# Redesigning a minibinder for DNA polymerase III subunit chi

The target is DNA polymerase III subunit chi from Burkholderiales.

Target sequence: MTATRVDFHTQVNDKIHYSCRLIRKARAANCRIIVLIDNQEQAKILDQALWSLSDADFLPHLMLNDPLARHTPILIATEINQDQELPHRDLLLNLSHQVPVNFAEFNRVIEVVAKEERDAAEARLRFRQYQQFGVKPSHTIASTT

Starting binder: MRLTPEERQVRFFRAVGATYLELLRVHERYGGTEDDLEEAFDKAQAAVRKPQTPENLEAFRAEIRALMERIKRRA

Predicted starting complex, target first:
Amino acid sequence: MTATRVDFHTQVNDKIHYSCRLIRKARAANCRIIVLIDNQEQAKILDQALWSLSDADFLPHLMLNDPLARHTPILIATEINQDQELPHRDLLLNLSHQVPVNFAEFNRVIEVVAKEERDAAEARLRFRQYQQFGVKPSHTIASTT
Amino acid sequence: MRLTPEERQVRFFRAVGATYLELLRVHERYGGTEDDLEEAFDKAQAAVRKPQTPENLEAFRAEIRALMERIKRRA
Repeated sequence: MTATRVDFHTQVNDKIHYSCRLIRKARAANCRIIVLIDNQEQAKILDQALWSLSDADFLPHLMLNDPLARHTPILIATEINQDQELPHRDLLLNLSHQVPVNFAEFNRVIEVVAKEERDAAEARLRFRQYQQFGVKPSHTIASTT
Repeated sequence: MRLTPEERQVRFFRAVGATYLELLRVHERYGGTEDDLEEAFDKAQAAVRKPQTPENLEAFRAEIRALMERIKRRA
């Protein structure tokens, strides 16, 4: 059985900007992405950021619950339920405070952790949750660019 | 009111995106092929790499409209 790889990217200044950089890299590698984010307000900010990037990459995206979700390589969700259809399994990009119960269906999970102590403390809980599921997460301090 | 270069780019990219999503709706309704989706994606990718002018946006929209009509005729 192939185990899901979990990577924590910590000390992030701007989660949205950093996530857009990760999404561009993943799309250049032909990975299809689901982004889990805390709420609709943050999802709208990510949506705007993905349409506004200056690197001349076409990054079509929809919400995971859109009837046409399978037709875009980038999906945004505010929750992922156990029975949720997952059209993409390459990468889960987790900007939320949760570990979805079905995270192991993905080939890779990237956890994005901000500098703020509250976010870092919550991320340490998720790190331990992954360990309890038998995963050995990696840890990388984010680039500041 | 004049738009900044950044605002013009956002409007251009969102317009390209909106046109592509319109094609996705036609594809789903009329039973397009994966080749149709690949063609549309490639045209959109090319469009975002061109100068962000009304002329280039309309040229892209015309290409996508032609593809949508082709999908509908095959249905």

All structures and binding changes here come from a model's predictions for each variant, and none is measured.

Round 1. Tyr20Ile replaces a ring on binder helix 1 that rests against target Phe58 and Pro60. The variant ranks lower than the starting design, which remains the running best. Ile20 keeps Phe58 but loses Pro60, and binder Gln45 gains a hydrogen bond to the backbone of target Ala56. The shorter, branched side chain probably covers too little of this nonpolar patch.

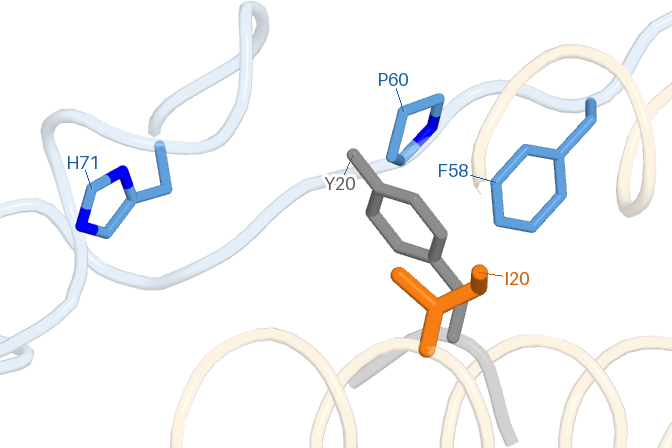
Tyr20Ile beside target Phe58, Pro60 and His71, with the old side chain gray, the new one orange and target residues blue. Each close-up shows one of several predicted models, with close polar atoms joined by dashes; the text counts only contacts that most of the models share.

Round 2. Leu24Lys alters a helix 1 residue that lies against target His71. The calculation strongly disfavors it, and Leu24 stays. The model cannot place this variant with confidence, so its contacts are unknown. A plausible cause is the cost of partly burying a charge where leucine offers a nonpolar surface.

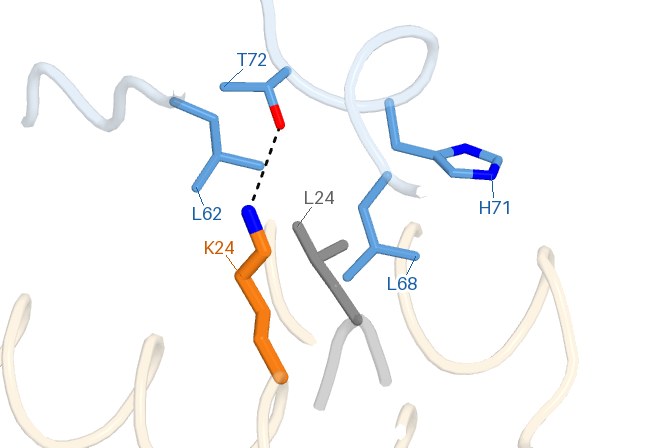
Leu24Lys with target Leu62, Leu68, His71 and Thr72.

Round 3. Gln45Met changes a helix 2 residue that touches target Phe58 and hydrogen-bonds to its backbone. The substitution is predicted to weaken binding and is dropped. Methionine still touches Phe58 but cannot make that hydrogen bond, and the salt bridge from binder Arg49 to target Asp57 also disappears. The exposed loop backbone seems to prefer a polar partner.

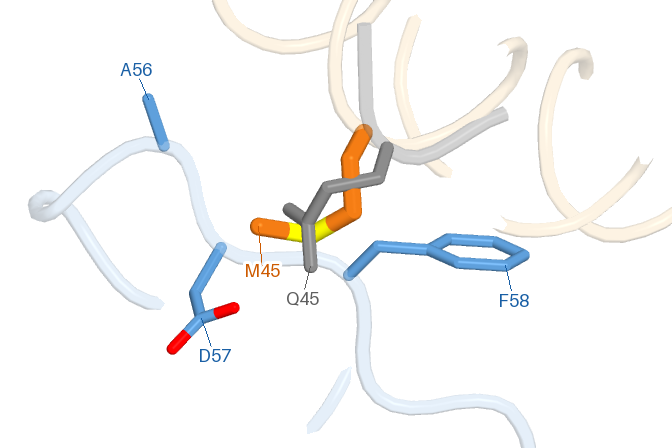
Gln45Met with target Ala56, Asp57 and Phe58.

Round 4. Phe13Leu swaps the helix 1 ring that meets target Trp51 for an aliphatic side chain. The ranking is essentially unchanged, so Phe13 stays. Leucine also reaches Trp51, suggesting that this contact needs no aromatic ring. Binder Glu28 loses its hydrogen bond to target His71, and binder Arg49 its salt bridge to target Asp57, at no evident net cost.

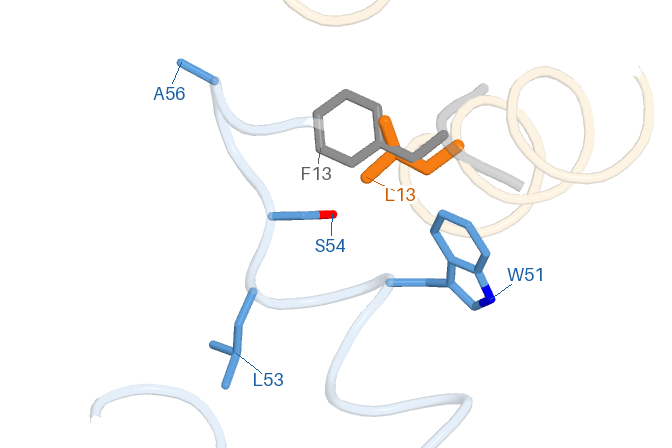
Phe13Leu with target Trp51, Leu53, Ser54 and Ala56.

Round 5. Leu37Trp enlarges a helix 2 residue that only grazes target His71. This variant ranks lower and is set aside. Tryptophan makes fuller contact with His71, so the contacts alone do not explain the decline. Its bulk may be hard to accommodate between the binder's helices.

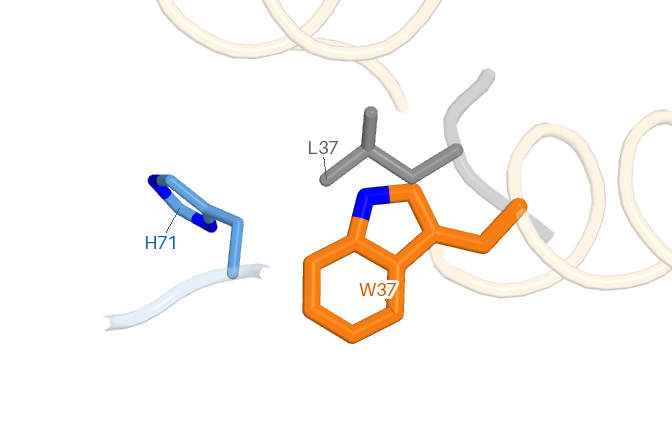
Leu37Trp with target His71.

Round 6. Phe41Tyr adds a hydroxyl to the helix 2 ring that lies against target Phe58 and Pro60. Predicted binding holds steady, and the running best keeps Phe41. Tyrosine preserves both contacts and adds a hydrogen bond to the Phe58 backbone. That bond may only repay the cost of taking the hydroxyl out of water.

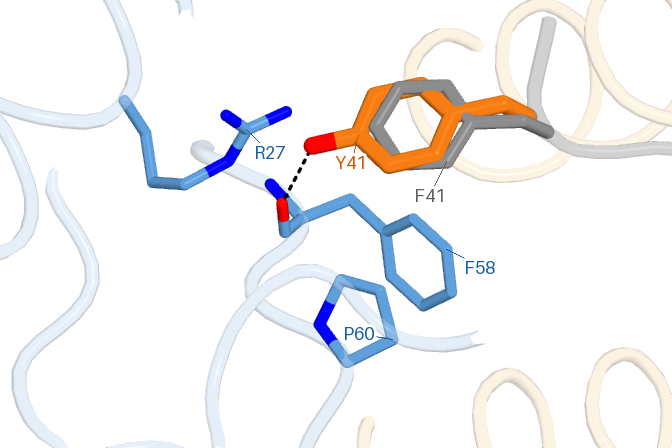
Phe41Tyr with target Arg27, Phe58 and Pro60.

Round 7. Gln45Phe returns to the helix 2 glutamine that bonds to the backbone of target Phe58. The variant ranks far lower, and Gln45 stays. No reliable bound arrangement emerges. Like methionine, phenylalanine lacks the amide needed for that bond, and its rigid ring may also crowd the loop.

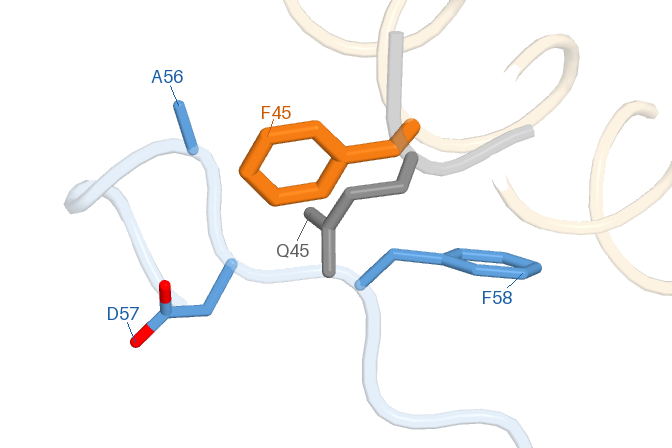
Gln45Phe with target Ala56, Asp57 and Phe58.

Round 8. Leu37Phe puts another ring at the helix 2 position that brushes target His71. It is disfavored by the calculation, leaving Leu37 in place. Phenylalanine, like tryptophan, sits more fully against His71 without benefit. Together the two suggest that aromatic bulk fits this position poorly.

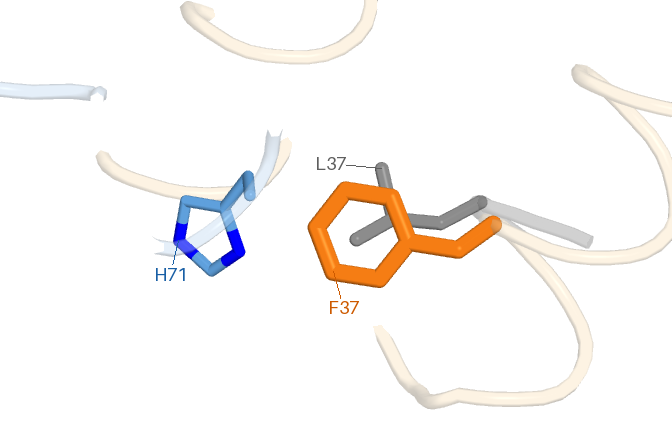
Leu37Phe with target His71.

Round 9. Ala44Lys lengthens a small helix 2 residue that contacts target Phe58. Predicted binding weakens sharply, and the substitution is discarded. The model finds no dependable placement for the binder. Alanine likely leaves room for the Phe58 ring, whereas lysine brings both bulk and charge into a nonpolar spot.

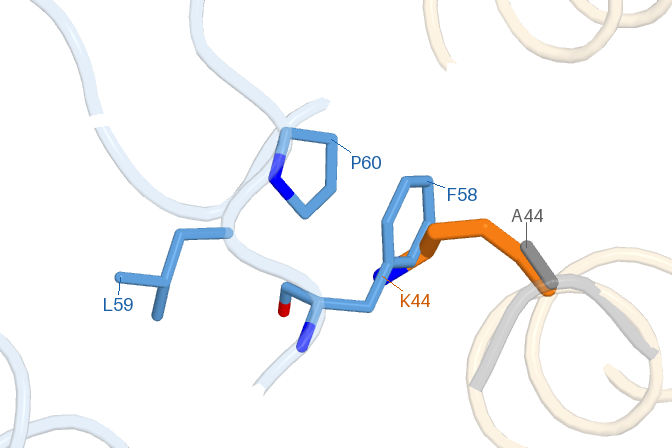
Ala44Lys, overlaid on the earlier design's pose, with target Phe58, Leu59 and Pro60.

Round 10. His27Phe changes a helix 1 residue that makes only glancing contact with target His71. The variant ranks higher and becomes the running best. Phe27 settles against His71, probably giving it a broader, less polar face than histidine does. A ring near His71 thus helps from binder position 27, though not from position 37.

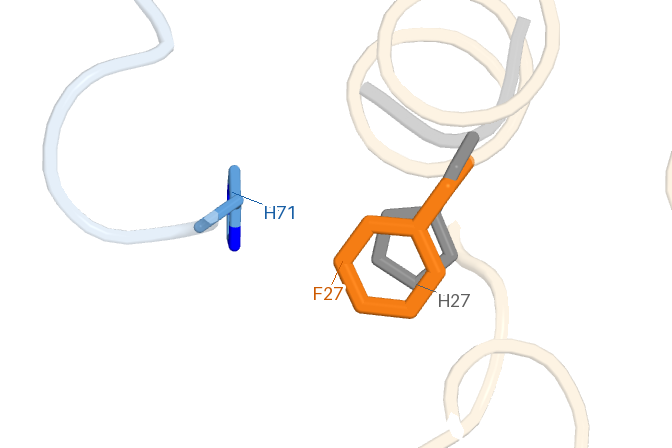
His27Phe with target His71.

Round 11. Ala62Arg falls on binder helix 3, where the alanine has no lasting contact with the target. The calculation shows no real preference, and Ala62 stays. Arginine finds no steady partner either, as expected for a position away from the interface.

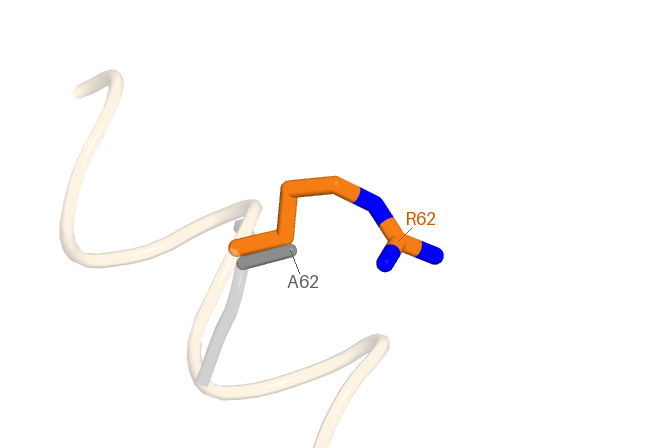
Ala62Arg, with no target residue near enough to draw.

Round 12. Gln9His replaces a helix 1 amide that hydrogen-bonds to the backbone of target Ser52 and Leu53. The two designs rank about equally, so Gln9 is retained. Histidine keeps the Ser52 bond, loses the Leu53 bond, and leans against target Ser52 and Asp55. The added contact may offset the lost bond.

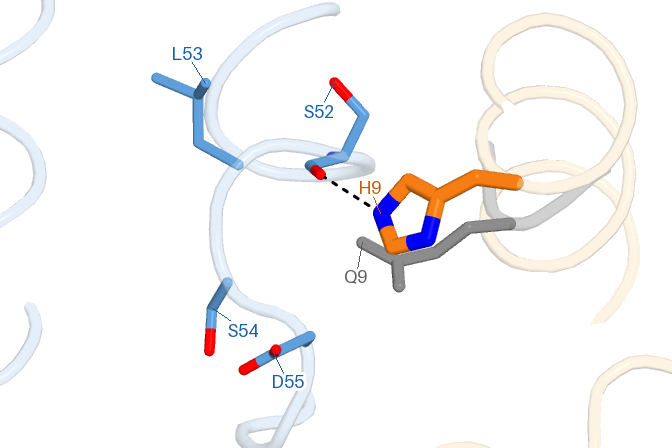
Gln9His with target Ser52, Leu53, Ser54 and Asp55.

Round 13. Val48Asn puts a polar group at a helix 2 position that touches target Asp57 and Phe58 in the running best. Predicted binding hardly moves, and Val48 stays. Asparagine contacts target Ala56 instead, while binder Arg49 loses its salt bridge to Asp57. This part of the interface appears tolerant of rearrangement.

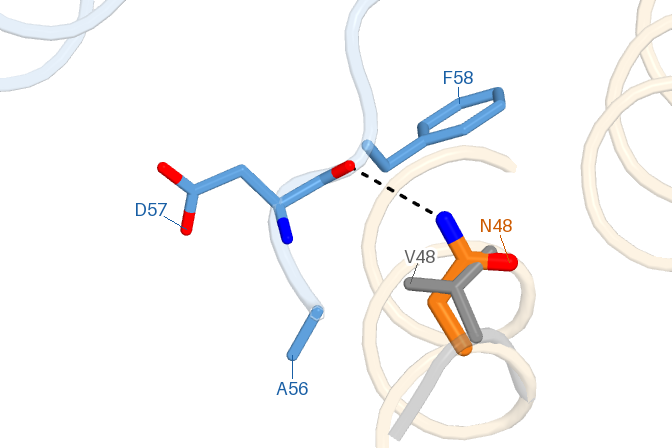
Val48Asn with target Ala56, Asp57 and Phe58.

Round 14. Phe27Tyr adds a hydroxyl to the helix 1 ring now resting on target His71. The variant ranks level with the running best, which keeps Phe27. Tyrosine holds the same contact and gains no hydrogen bond to the target, so the six-membered ring is probably what matters.

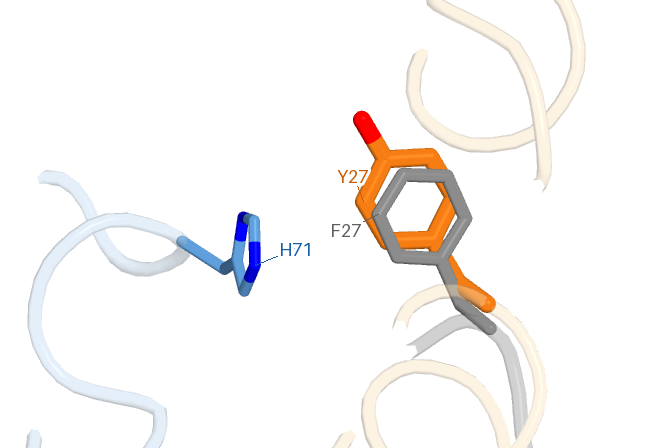
Phe27Tyr with target His71.

Round 15. Phe13Met revisits the helix 1 ring against target Trp51. The calculation favors this variant, and it becomes the running best, carrying Phe27 with it. Methionine touches the same tryptophan, so the contacts do not explain the gain. Its flexible, unbranched chain may fit the indole ring better than phenylalanine or leucine, although leucine was tested before Phe27 was present.

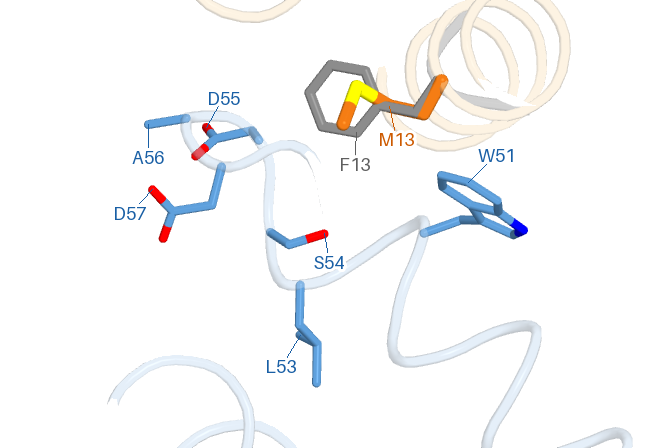
Phe13Met with target Trp51, Leu53, Ser54, Asp55, Ala56 and Asp57.

Round 16. Gly17Asn adds a side chain on helix 1, where glycine scarcely reaches target Trp51 and Phe58. The substitution is predicted to strengthen binding greatly and joins Met13 and Phe27 in the running best. Asn17 lies against both rings, probably filling a gap left by glycine.

Neighboring contacts shift too. Binder Gln9 gains hydrogen bonds to the backbone of target Trp51 and Ser54, and binder Glu6 meets target Ser52. Binder Gln45 stops resting against Phe58 but keeps its backbone bond. Some of the gain may therefore come from better seating of helix 1.

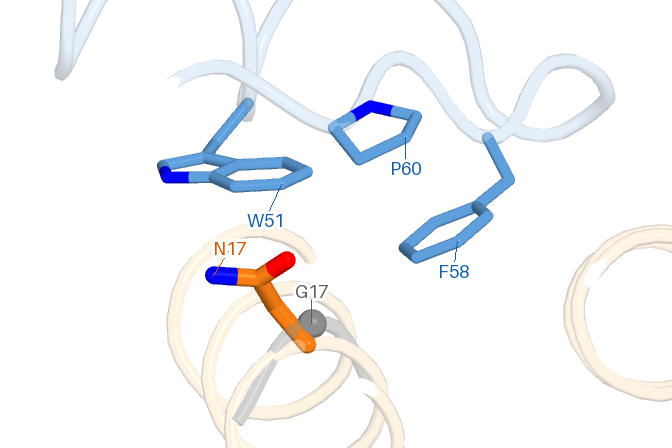
Gly17Asn with target Trp51, Phe58 and Pro60.

Round 17. Glu28Val replaces a helix 1 residue that touches target Leu68 and His71, forms a salt bridge with target Arg70 and hydrogen-bonds to His71. The ranking stays about the same, and Glu28 is kept. Valine gives up the polar bonds and only skims Leu68 and His71, while binder Arg25 comes against Leu68. Those bonds may add little net benefit, or the new contact may compensate.

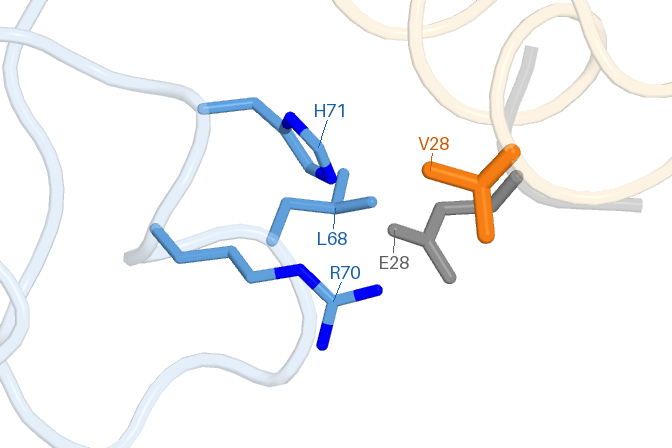
Glu28Val with target Leu68, Arg70 and His71.

The best design overall is Phe13Met + Gly17Asn + His27Phe. It ranks far higher than the starting design, and its interface is predicted with confidence.

Final binder: MRLTPEERQVRFMRAVNATYLELLRVFERYGGTEDDLEEAFDKAQAAVRKPQTPENLEAFRAEIRALMERIKRRA

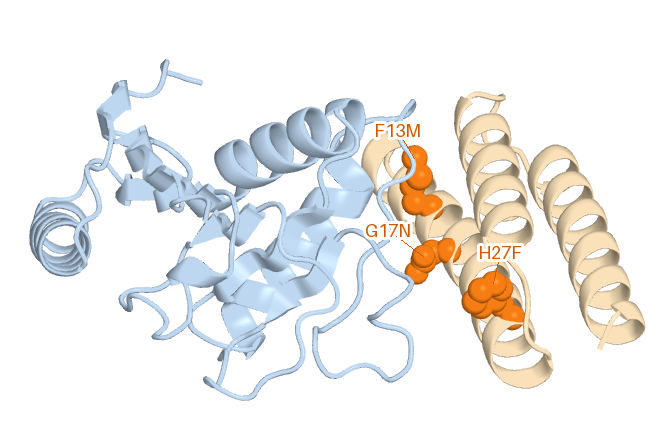
The final complex, with the target pale blue, the binder pale orange and the side chains that differ from the start as orange spheres.

The predictions favor a binder that fits closely around target Trp51, Phe58, Pro60 and His71. Near Trp51, they favor flexible methionine at binder position 13 and asparagine in place of glycine at 17, where it also reaches Phe58. Around Phe58 and Pro60, the favored design has aromatic rings at binder positions 20 and 41, a small alanine at 44, and glutamine at 45 to bond with the target backbone. Beside His71, the predictions favor leucine at binder positions 24 and 37 and phenylalanine or tyrosine at 27.

The substitutions to avoid are lysine at binder position 24 or 44, large rings at 37, nonpolar replacements at 45, and shortening Tyr20 to isoleucine. Positions 9, 28, 48 and 62 tolerate the alternatives tried, and the salt bridges to target Asp57 and Arg70 each appear dispensable. On this target, the predicted gains come from a better fit against its aromatic side chains, all made from binder helix 1.